Scientist: The target is a Mop domain-containing protein, or possibly one domain of it: MHVSARNVLKGRVKKINEGSVNTEVIIDVGGAEIVSVITKSSAEELKIEEGGEVYAVIKASNVMLGVDH

The starting binder is an antibody Fv: VH: QVHLVQSGSELKKPGASVKVSCKASGYDIELHVMKWVRQAPGQGLEWMGWIVAVIGKTAYAQGFTGRFVFSLDTSVDTAFLEISSLKTEDTGIYYCATNPGEDDVMIISLLAPMTVWGRGTLVTVSS VL: QSVLTQPPSASGTPGQSVNISCSGSSSNFGKLDIYWYQQLPGTAPKLLIYRNDKRRSGVPDRFSGSKSDTSASLAISGLRSEDEADYYCATTERENSRTLFGGGTKLTVL

Predicted complex (target, then binder):
Amino acid sequence: MHVSARNVLKGRVKKINEGSVNTEVIIDVGGAEIVSVITKSSAEELKIEEGGEVYAVIKASNVMLGVDH
Amino acid sequence: QVHLVQSGSELKKPGASVKVSCKASGYDIELHVMKWVRQAPGQGLEWMGWIVAVIGKTAYAQGFTGRFVFSLDTSVDTAFLEISSLKTEDTGIYYCATNPGEDDVMIISLLAPMTVWGRGTLVTVSS
Amino acid sequence: QSVLTQPPSASGTPGQSVNISCSGSSSNFGKLDIYWYQQLPGTAPKLLIYRNDKRRSGVPDRFSGSKSDTSASLAISGLRSEDEADYYCATTERENSRTLFGGGTKLTVL
């Protein structure tokens, strides 16, 4: 299955919560926050910093839908 | 495992065009930054620019804003560098490079260093 | 205009240590993160050091990076013949996402 559209959210790193192994990155995407957990080494290698401009990318298969009745 | 496989050497005359390909495997080329680097014979590395398909952005370094065009065909995970109106000073090795990052929720950072490189494509321009 | 300056060459004998310097033309050099690439003859560059002093997985610990407000350095201890290569410092500027390479240093192991 080809998925040509991705969930891509331009944002700014609001906060970085460093753990010993993982880093939690809170991204402000304009009216919402996206929370990403990546390894500490990846956050450092990708140069993820507070105040930095980033794009959060979410696989379509990871988006869950809720509906009201 | 991410790999970048570049097309073979090219021998061209001045004024011709060339299209270098860079095929990605183990990596969704649409979701990542692809950077291009030139190395003239006996010279250092020269950053040419980048392309990111999913955000619809391309940037070219100074001196590469004219005859050089980056493009992508995401259906076959292949990046292209096209050079038109070739000059002898375009002779060199052209590399594609990227930083694939981790999966699940991905963060694109334009500041990331290049961690995976193609082997380079030699383009020779001579009359 | 931002420029990264490296000596064009460096040399050492097996077992010795060598330092390769990288300096910038901008007063903002201290705020840059410096990367180091190794290019063995006939091959593509390989990332050794990122964020000034962090060694990439699989890189021997005899390679180390350091940085001050005015310069950066790649140190290679226990020099081996296979370390003979070109070494490039690099950075990506935050404001414009422009990558800069130093001119490269050719290391000869005598």
């Amino acid at each position: 299955m080809h998925v040509s559209a991705r969930n891509v959210l331009k944002g700014r790193v609001k906060k970085i919560n460093e753990g010993s192994v993982n880093t939690e990155v809170i991204i402000d995407v304009g009216g919402a926050e996206i929370v990403s957990v990546i390894t500490k080494s990846s956050a450092e290698e990708l140069k993820i910093e507070e105040g930095g401009e980033v794009y959060a990318v979410i696989k379509a298969s990871n988006v869950m839908l809720g509906v009201d009745h | 495992q991410v790999h970048l496989v570049q097309s073979g050497s090219e021998l061209k005359k001045p004024g011709a065009s060339v299209k270098v390909s860079c095929k990605a495997s183990g990596y969704d080329i649409e979701l990542h930054v692809m950077k291009w680097v030139r190395q003239a014979p006996g010279q250092g590395l020269e950053w040419m620019g980048w392309i990111v398909a999913v955000i619809g952005k391309t940037a070219y370094a100074q001196g590469f804003t004219g005859r050089f065009v980056f493009s992508l065909d995401t259906s076959v995970d292949t990046a292209f560098l096209e050079i038109s109106s070739l000059k002898t000073e375009d002779t060199g090795i052209y590399y594609c490079a990227t930083n694939p990052g981790e999966d699940d929720v991905m963060i694109i950072s334009l500041l990331a260093p290049m961690t995976v490189w193609g082997r380079g494509t030699l383009v020779t321009v001579s009359s | 205009q931002s420029v990264l300056t490296q000596p064009p060459s460096a040399s050492g004998t097996p077992g010795q240590s060598v330092n390769i310097s990288c300096s910038g033309s901008s007063s903002n050099f201290g705020k840059l993160d410096i990367y180091w690439y190794q290019q063995l003859p006939g091959t593509a560059p390989k990332l050794l050091i990122y964020r000034n002093d962090k060694r990439r997985s699989g890189v021997p610990d005899r390679f180390s990076g350091s940085k001050s407000d005015t310069s950066a350095s790649l140190a290679i201890s226990g020099l081996r013949s296979e370390d003979e290569a070109d070494y490039y410092c690099a950075t990506t500027e935050r404001e414009n996402s422009r990558t800069l390479f130093g001119g490269g240093t050719k290391l000869t192991v005598l």

Which site are we looking at?

Colleague: Hydrophobic strands around target residues 34–38 and 53–59, beside a helix and loop carrying E44, E45, K47 and E49. Numbering is sequential along each chain, and binder residues are marked heavy or light. All structures and outcomes here are computed, not measured. The starting design, our current lead, has no reliable docked position.

Scientist: Is heavy S109E, in CDR-H3, a gain, a loss or neutral for binding?

Colleague: A predicted loss. A small hydroxyl side chain becomes a longer, negative one, but neither version docks convincingly, so no contact explains it.

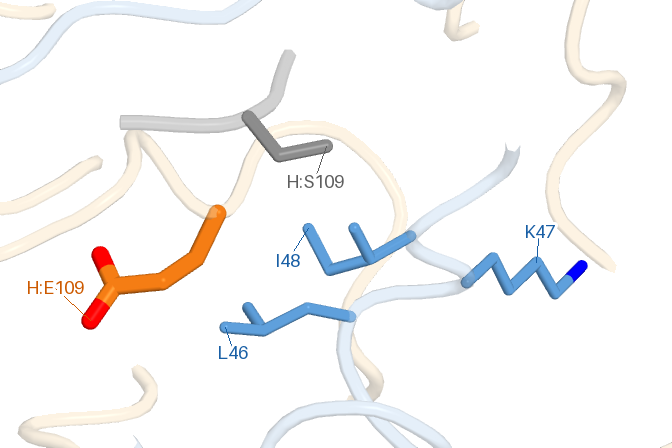
Heavy S109E near target L46, K47 and I48, with the old side chain gray, the new one orange and target residues blue. The close-ups each come from a single predicted structure, whose polar contacts are dashed; the text follows the consensus of the predictions, so the two can differ.

Scientist: Does heavy L31S + V105P outperform the current lead?

Colleague: No, it is predicted to underperform. CDR-H1 gives up a hydrophobic side chain, and proline removes a backbone NH from CDR-H3. The pose stays uncertain, and neither mutation can be singled out.

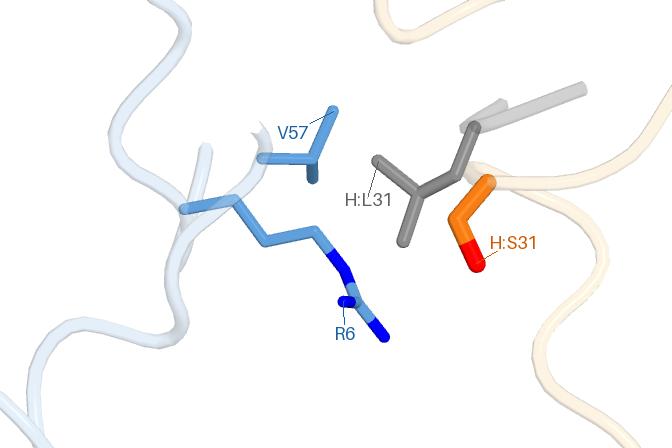
Heavy L31S with target R6 and V57.

Scientist: Is binding diminished with heavy I108V?

Colleague: Yes, in the prediction. Valine trims a carbon from this CDR-H3 side chain, possibly leaving less surface to bury, though there is no dependable pose to check.

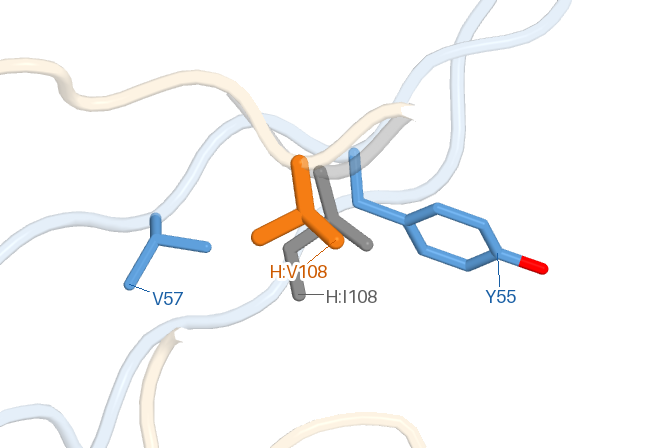
Heavy I108V with target Y55 and V57.

Scientist: Heavy P113T would impair recognition of the target. True?

Colleague: Not true; predicted recognition stays about steady. Threonine should loosen the CDR-H3 backbone, but the candidate still finds no settled position, so we keep the current lead.

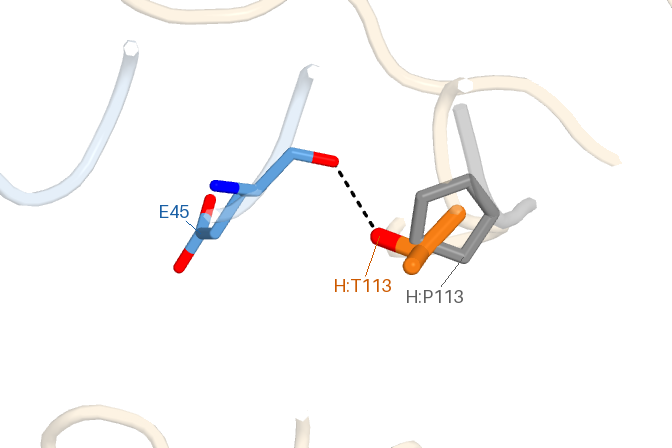
Heavy P113T with target E45.

Scientist: Can you tell me whether heavy I107M damages the interface?

Colleague: Yes, predicted binding suffers. A branched CDR-H3 side chain becomes an unbranched, flexible one. With the docking unresolved, I can't name a lost contact.

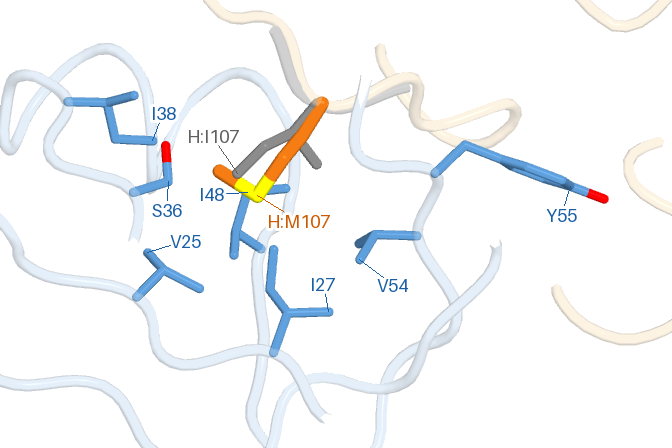
Heavy I107M among target V25, I27, S36, I38, I48, V54 and Y55.

Scientist: How would you label heavy I107L + S109F + light Y35M?

Colleague: As a predicted loss. CDR-H3 gets a shifted branch and a bulky ring, while CDR-L1 loses an aromatic. No trustworthy pose emerges to reveal the cause.

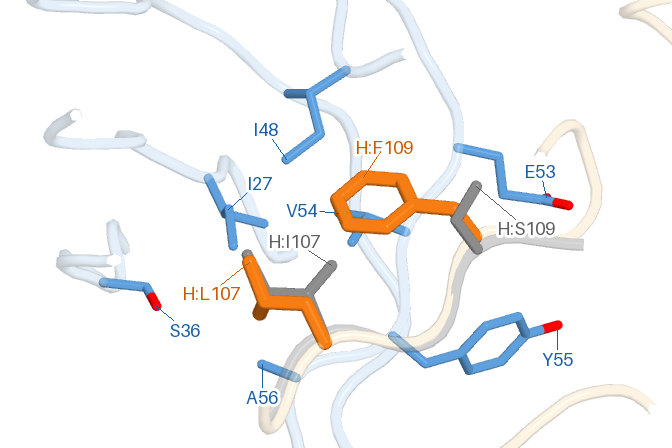
Heavy I107L + S109F with target I27, S36, I48, E53, V54, Y55 and A56.

Scientist: Is it correct that heavy N99Y + P113H beats the current lead?

Colleague: Incorrect; it is expected to do worse. Both mutations put aromatic rings near the base of CDR-H3. Crowding is conceivable, but the placement is too uncertain to tell.

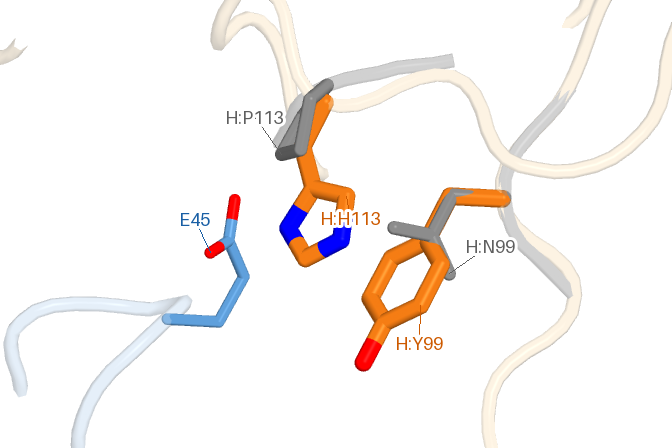
Heavy N99Y + P113H near target E45, with the old binder laid onto the new pose.

Scientist: Does heavy D28E + N99D + D104V weaken binding?

Colleague: Yes, modelled binding weakens. An acid in CDR-H1 lengthens, and CDR-H3 gains one acid while losing another. Docking remains unclear, leaving the result unexplained.

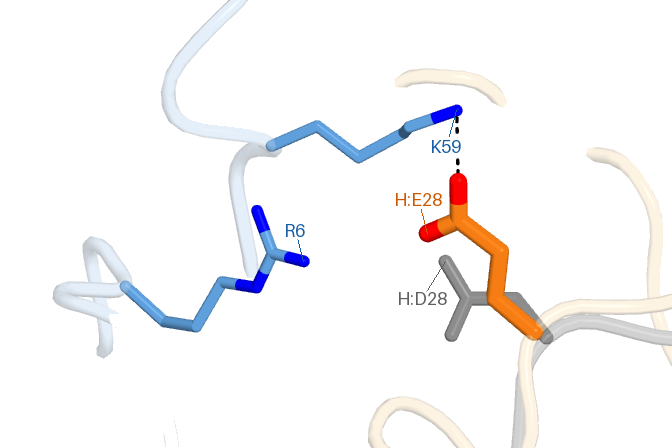
Heavy D28E near target R6 and K59, with the old binder laid onto the new pose.

Scientist: True or false: heavy N99V + D103G would impair recognition.

Colleague: False; recognition is predicted to improve, and this becomes the current lead. A defined pose appears, with heavy V99 against target L46 and heavy G103 grazing target V37. Valine offers the leucine a compact hydrophobic partner, while glycine removes a charge and may help CDR-H3 turn. Either could be responsible.

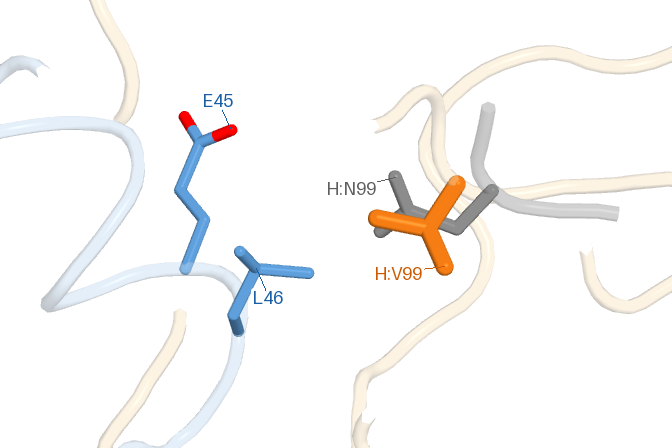
Heavy N99V with target E45 and L46.

Scientist: Does heavy I55W + light R51Y damage that interface?

Colleague: Yes, predicted binding suffers badly, and the defined pose disappears. Heavy I55, in CDR-H2, rests on target Y55 in the current lead, and light R51, in CDR-L2, brushes target E44, I48 and E49. Tryptophan may be too bulky, or the acidic patch may miss the positive charge; this candidate can't separate the two.

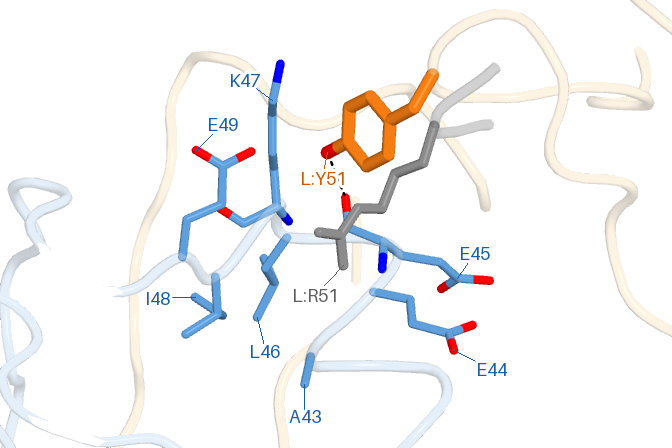
Light R51Y beside target residues A43 through E49.

Scientist: Gain, loss or neutral for heavy S109N?

Colleague: A large predicted gain, and we carry it forward. Serine hydrogen-bonds to the backbone of target L46. Asparagine bonds to the backbone of both L46 and K47 and nestles against target V54. Elsewhere, heavy V54 meets target V57, and light R51 forms a salt bridge with target E49. A neutral amide seems to have the right reach for this exposed backbone. The earlier glutamate and phenylalanine lack its side-chain hydrogen-bond donor, though those candidates have no firm pose to compare.

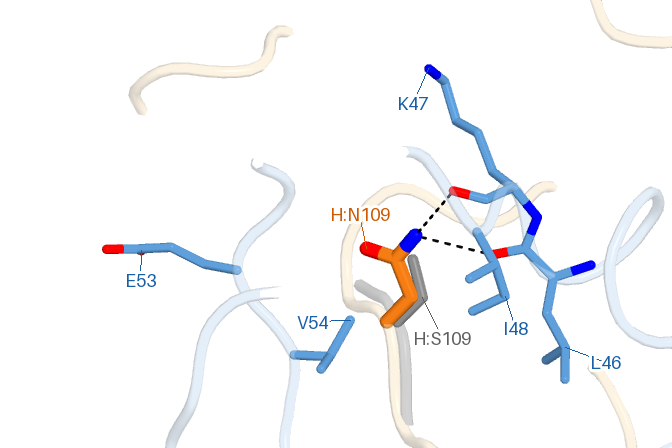
Heavy S109N with target L46, K47, I48, E53 and V54.

Scientist: Does heavy E102L do better than the current lead?

Colleague: No, it is predicted to do far worse. This CDR-H3 glutamate lies against target I38, T39 and S42, hydrogen-bonding to both the backbone and side chain of T39. Leucine only skims I38 and S42. It has no carboxylate to accept those bonds, which probably removes an anchor.

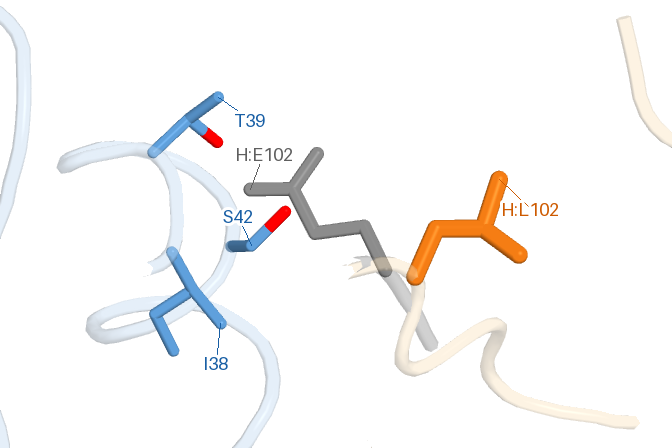
Heavy E102L with target I38, T39 and S42.

Scientist: Is binding reduced by heavy H32L?

Colleague: No, predicted binding is enhanced, giving a new current lead. Neither side chain at this CDR-H1 position consistently touches the target, and heavy V105 even loses its contact with target I34. The contacts don't explain the gain; an effect on loop shape is only a guess.

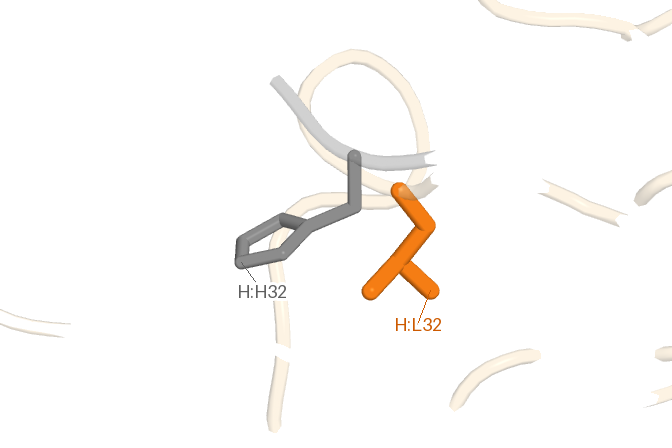
Heavy H32L, with no target residue close enough to draw.

Scientist: Heavy L31D + G101N + light R94S would impair recognition. Is that so?

Colleague: No, modelled recognition improves, and all three are carried forward. Heavy L31 only grazes target A5 and V57, whereas aspartate forms a salt bridge with target R6. Heavy 101 loses a faint touch on target L46, and light 94, in CDR-L3, has no lasting contact either way. Meanwhile heavy D28 pairs with target K59, heavy V54 leans on target R6, and heavy V105 regains target I34. Matching acids to this basic patch is a plausible reason, but no mutation is isolated.

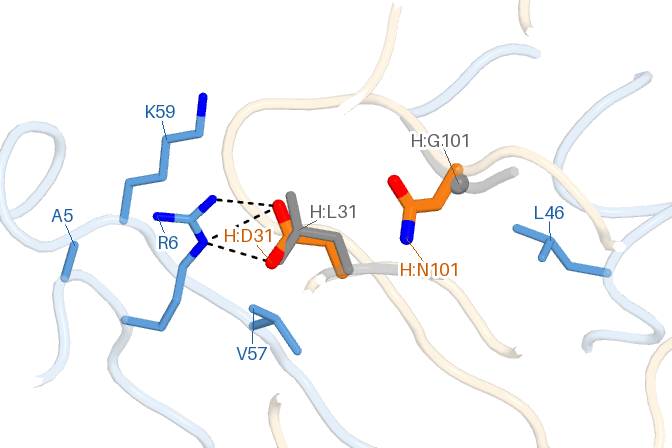
Heavy L31D + G101N with target A5, R6, L46, V57 and K59.

Scientist: Would heavy V105L + I107L harm the interface?

Colleague: Yes, binding is predicted to suffer greatly, so the current lead stands. Heavy 105 keeps target S36 and I58 and picks up A56, but loses I34 and a backbone hydrogen bond to S36. Heavy 107 leaves target V25, I27, I48 and V54, now touching S36, I38 and A56. Heavy D28 loses its salt bridge with target K59, and heavy E102 rearranges at target T39. Valine and isoleucine branch next to the backbone and favor an extended strand, so the leucines may together unseat the loop.

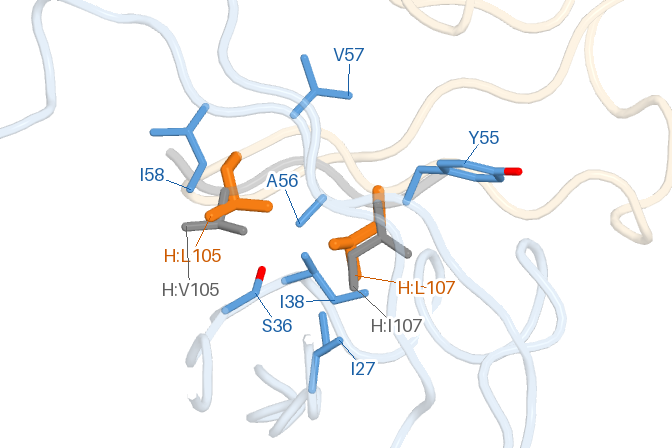
Heavy V105L + I107L with target I27, S36, I38, Y55, A56, V57 and I58.

Scientist: Which design is best overall?

Colleague: The one carrying heavy L31D + H32L + N99V + G101N + D103G + S109N + light R94S. It is predicted to bind far better than the start, with a confidently modelled interface: VH: QVHLVQSGSELKKPGASVKVSCKASGYDIEDLVMKWVRQAPGQGLEWMGWIVAVIGKTAYAQGFTGRFVFSLDTSVDTAFLEISSLKTEDTGIYYCATVPNEGDVMIINLLAPMTVWGRGTLVTVSS VL: QSVLTQPPSASGTPGQSVNISCSGSSSNFGKLDIYWYQQLPGTAPKLLIYRNDKRRSGVPDRFSGSKSDTSASLAISGLRSEDEADYYCATTESENSRTLFGGGTKLTVL

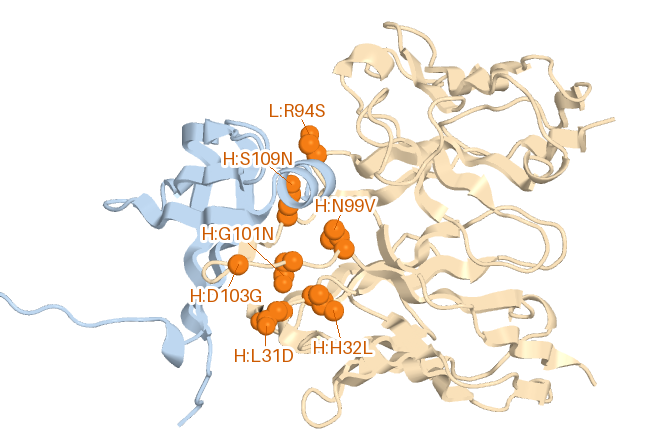
The final complex, with the target pale blue, the binder pale orange and side chains that differ from the start as orange spheres.

Scientist: So what does this target want from a binder?

Colleague: The predictions favor a CDR-H3 that runs along the target like an extra strand, with heavy M106 and I108 pairing backbone to backbone with target V57 and Y55. They favor valine at heavy 105 and isoleucine at heavy 107 against the hydrophobic strands, and compact hydrophobics at heavy 99 for target L46 and heavy 55 for target Y55.

Polar anchors flank that stretch: glutamate at heavy 102 for target T39, and asparagine at heavy 109 for the backbone of target L46 and K47. Around the rim, charges are complementary. Heavy D28 and D31 meet target R6, with D28 also reaching K59, while light R51, R56 and D33 pair with target E49, E45 and K47, respectively.

The predictions argue against making heavy 102 hydrophobic, putting leucine at both heavy 105 and 107, or combining tryptophan at heavy 55 with tyrosine at light 51. Here, even swaps between similar hydrophobic side chains can be costly.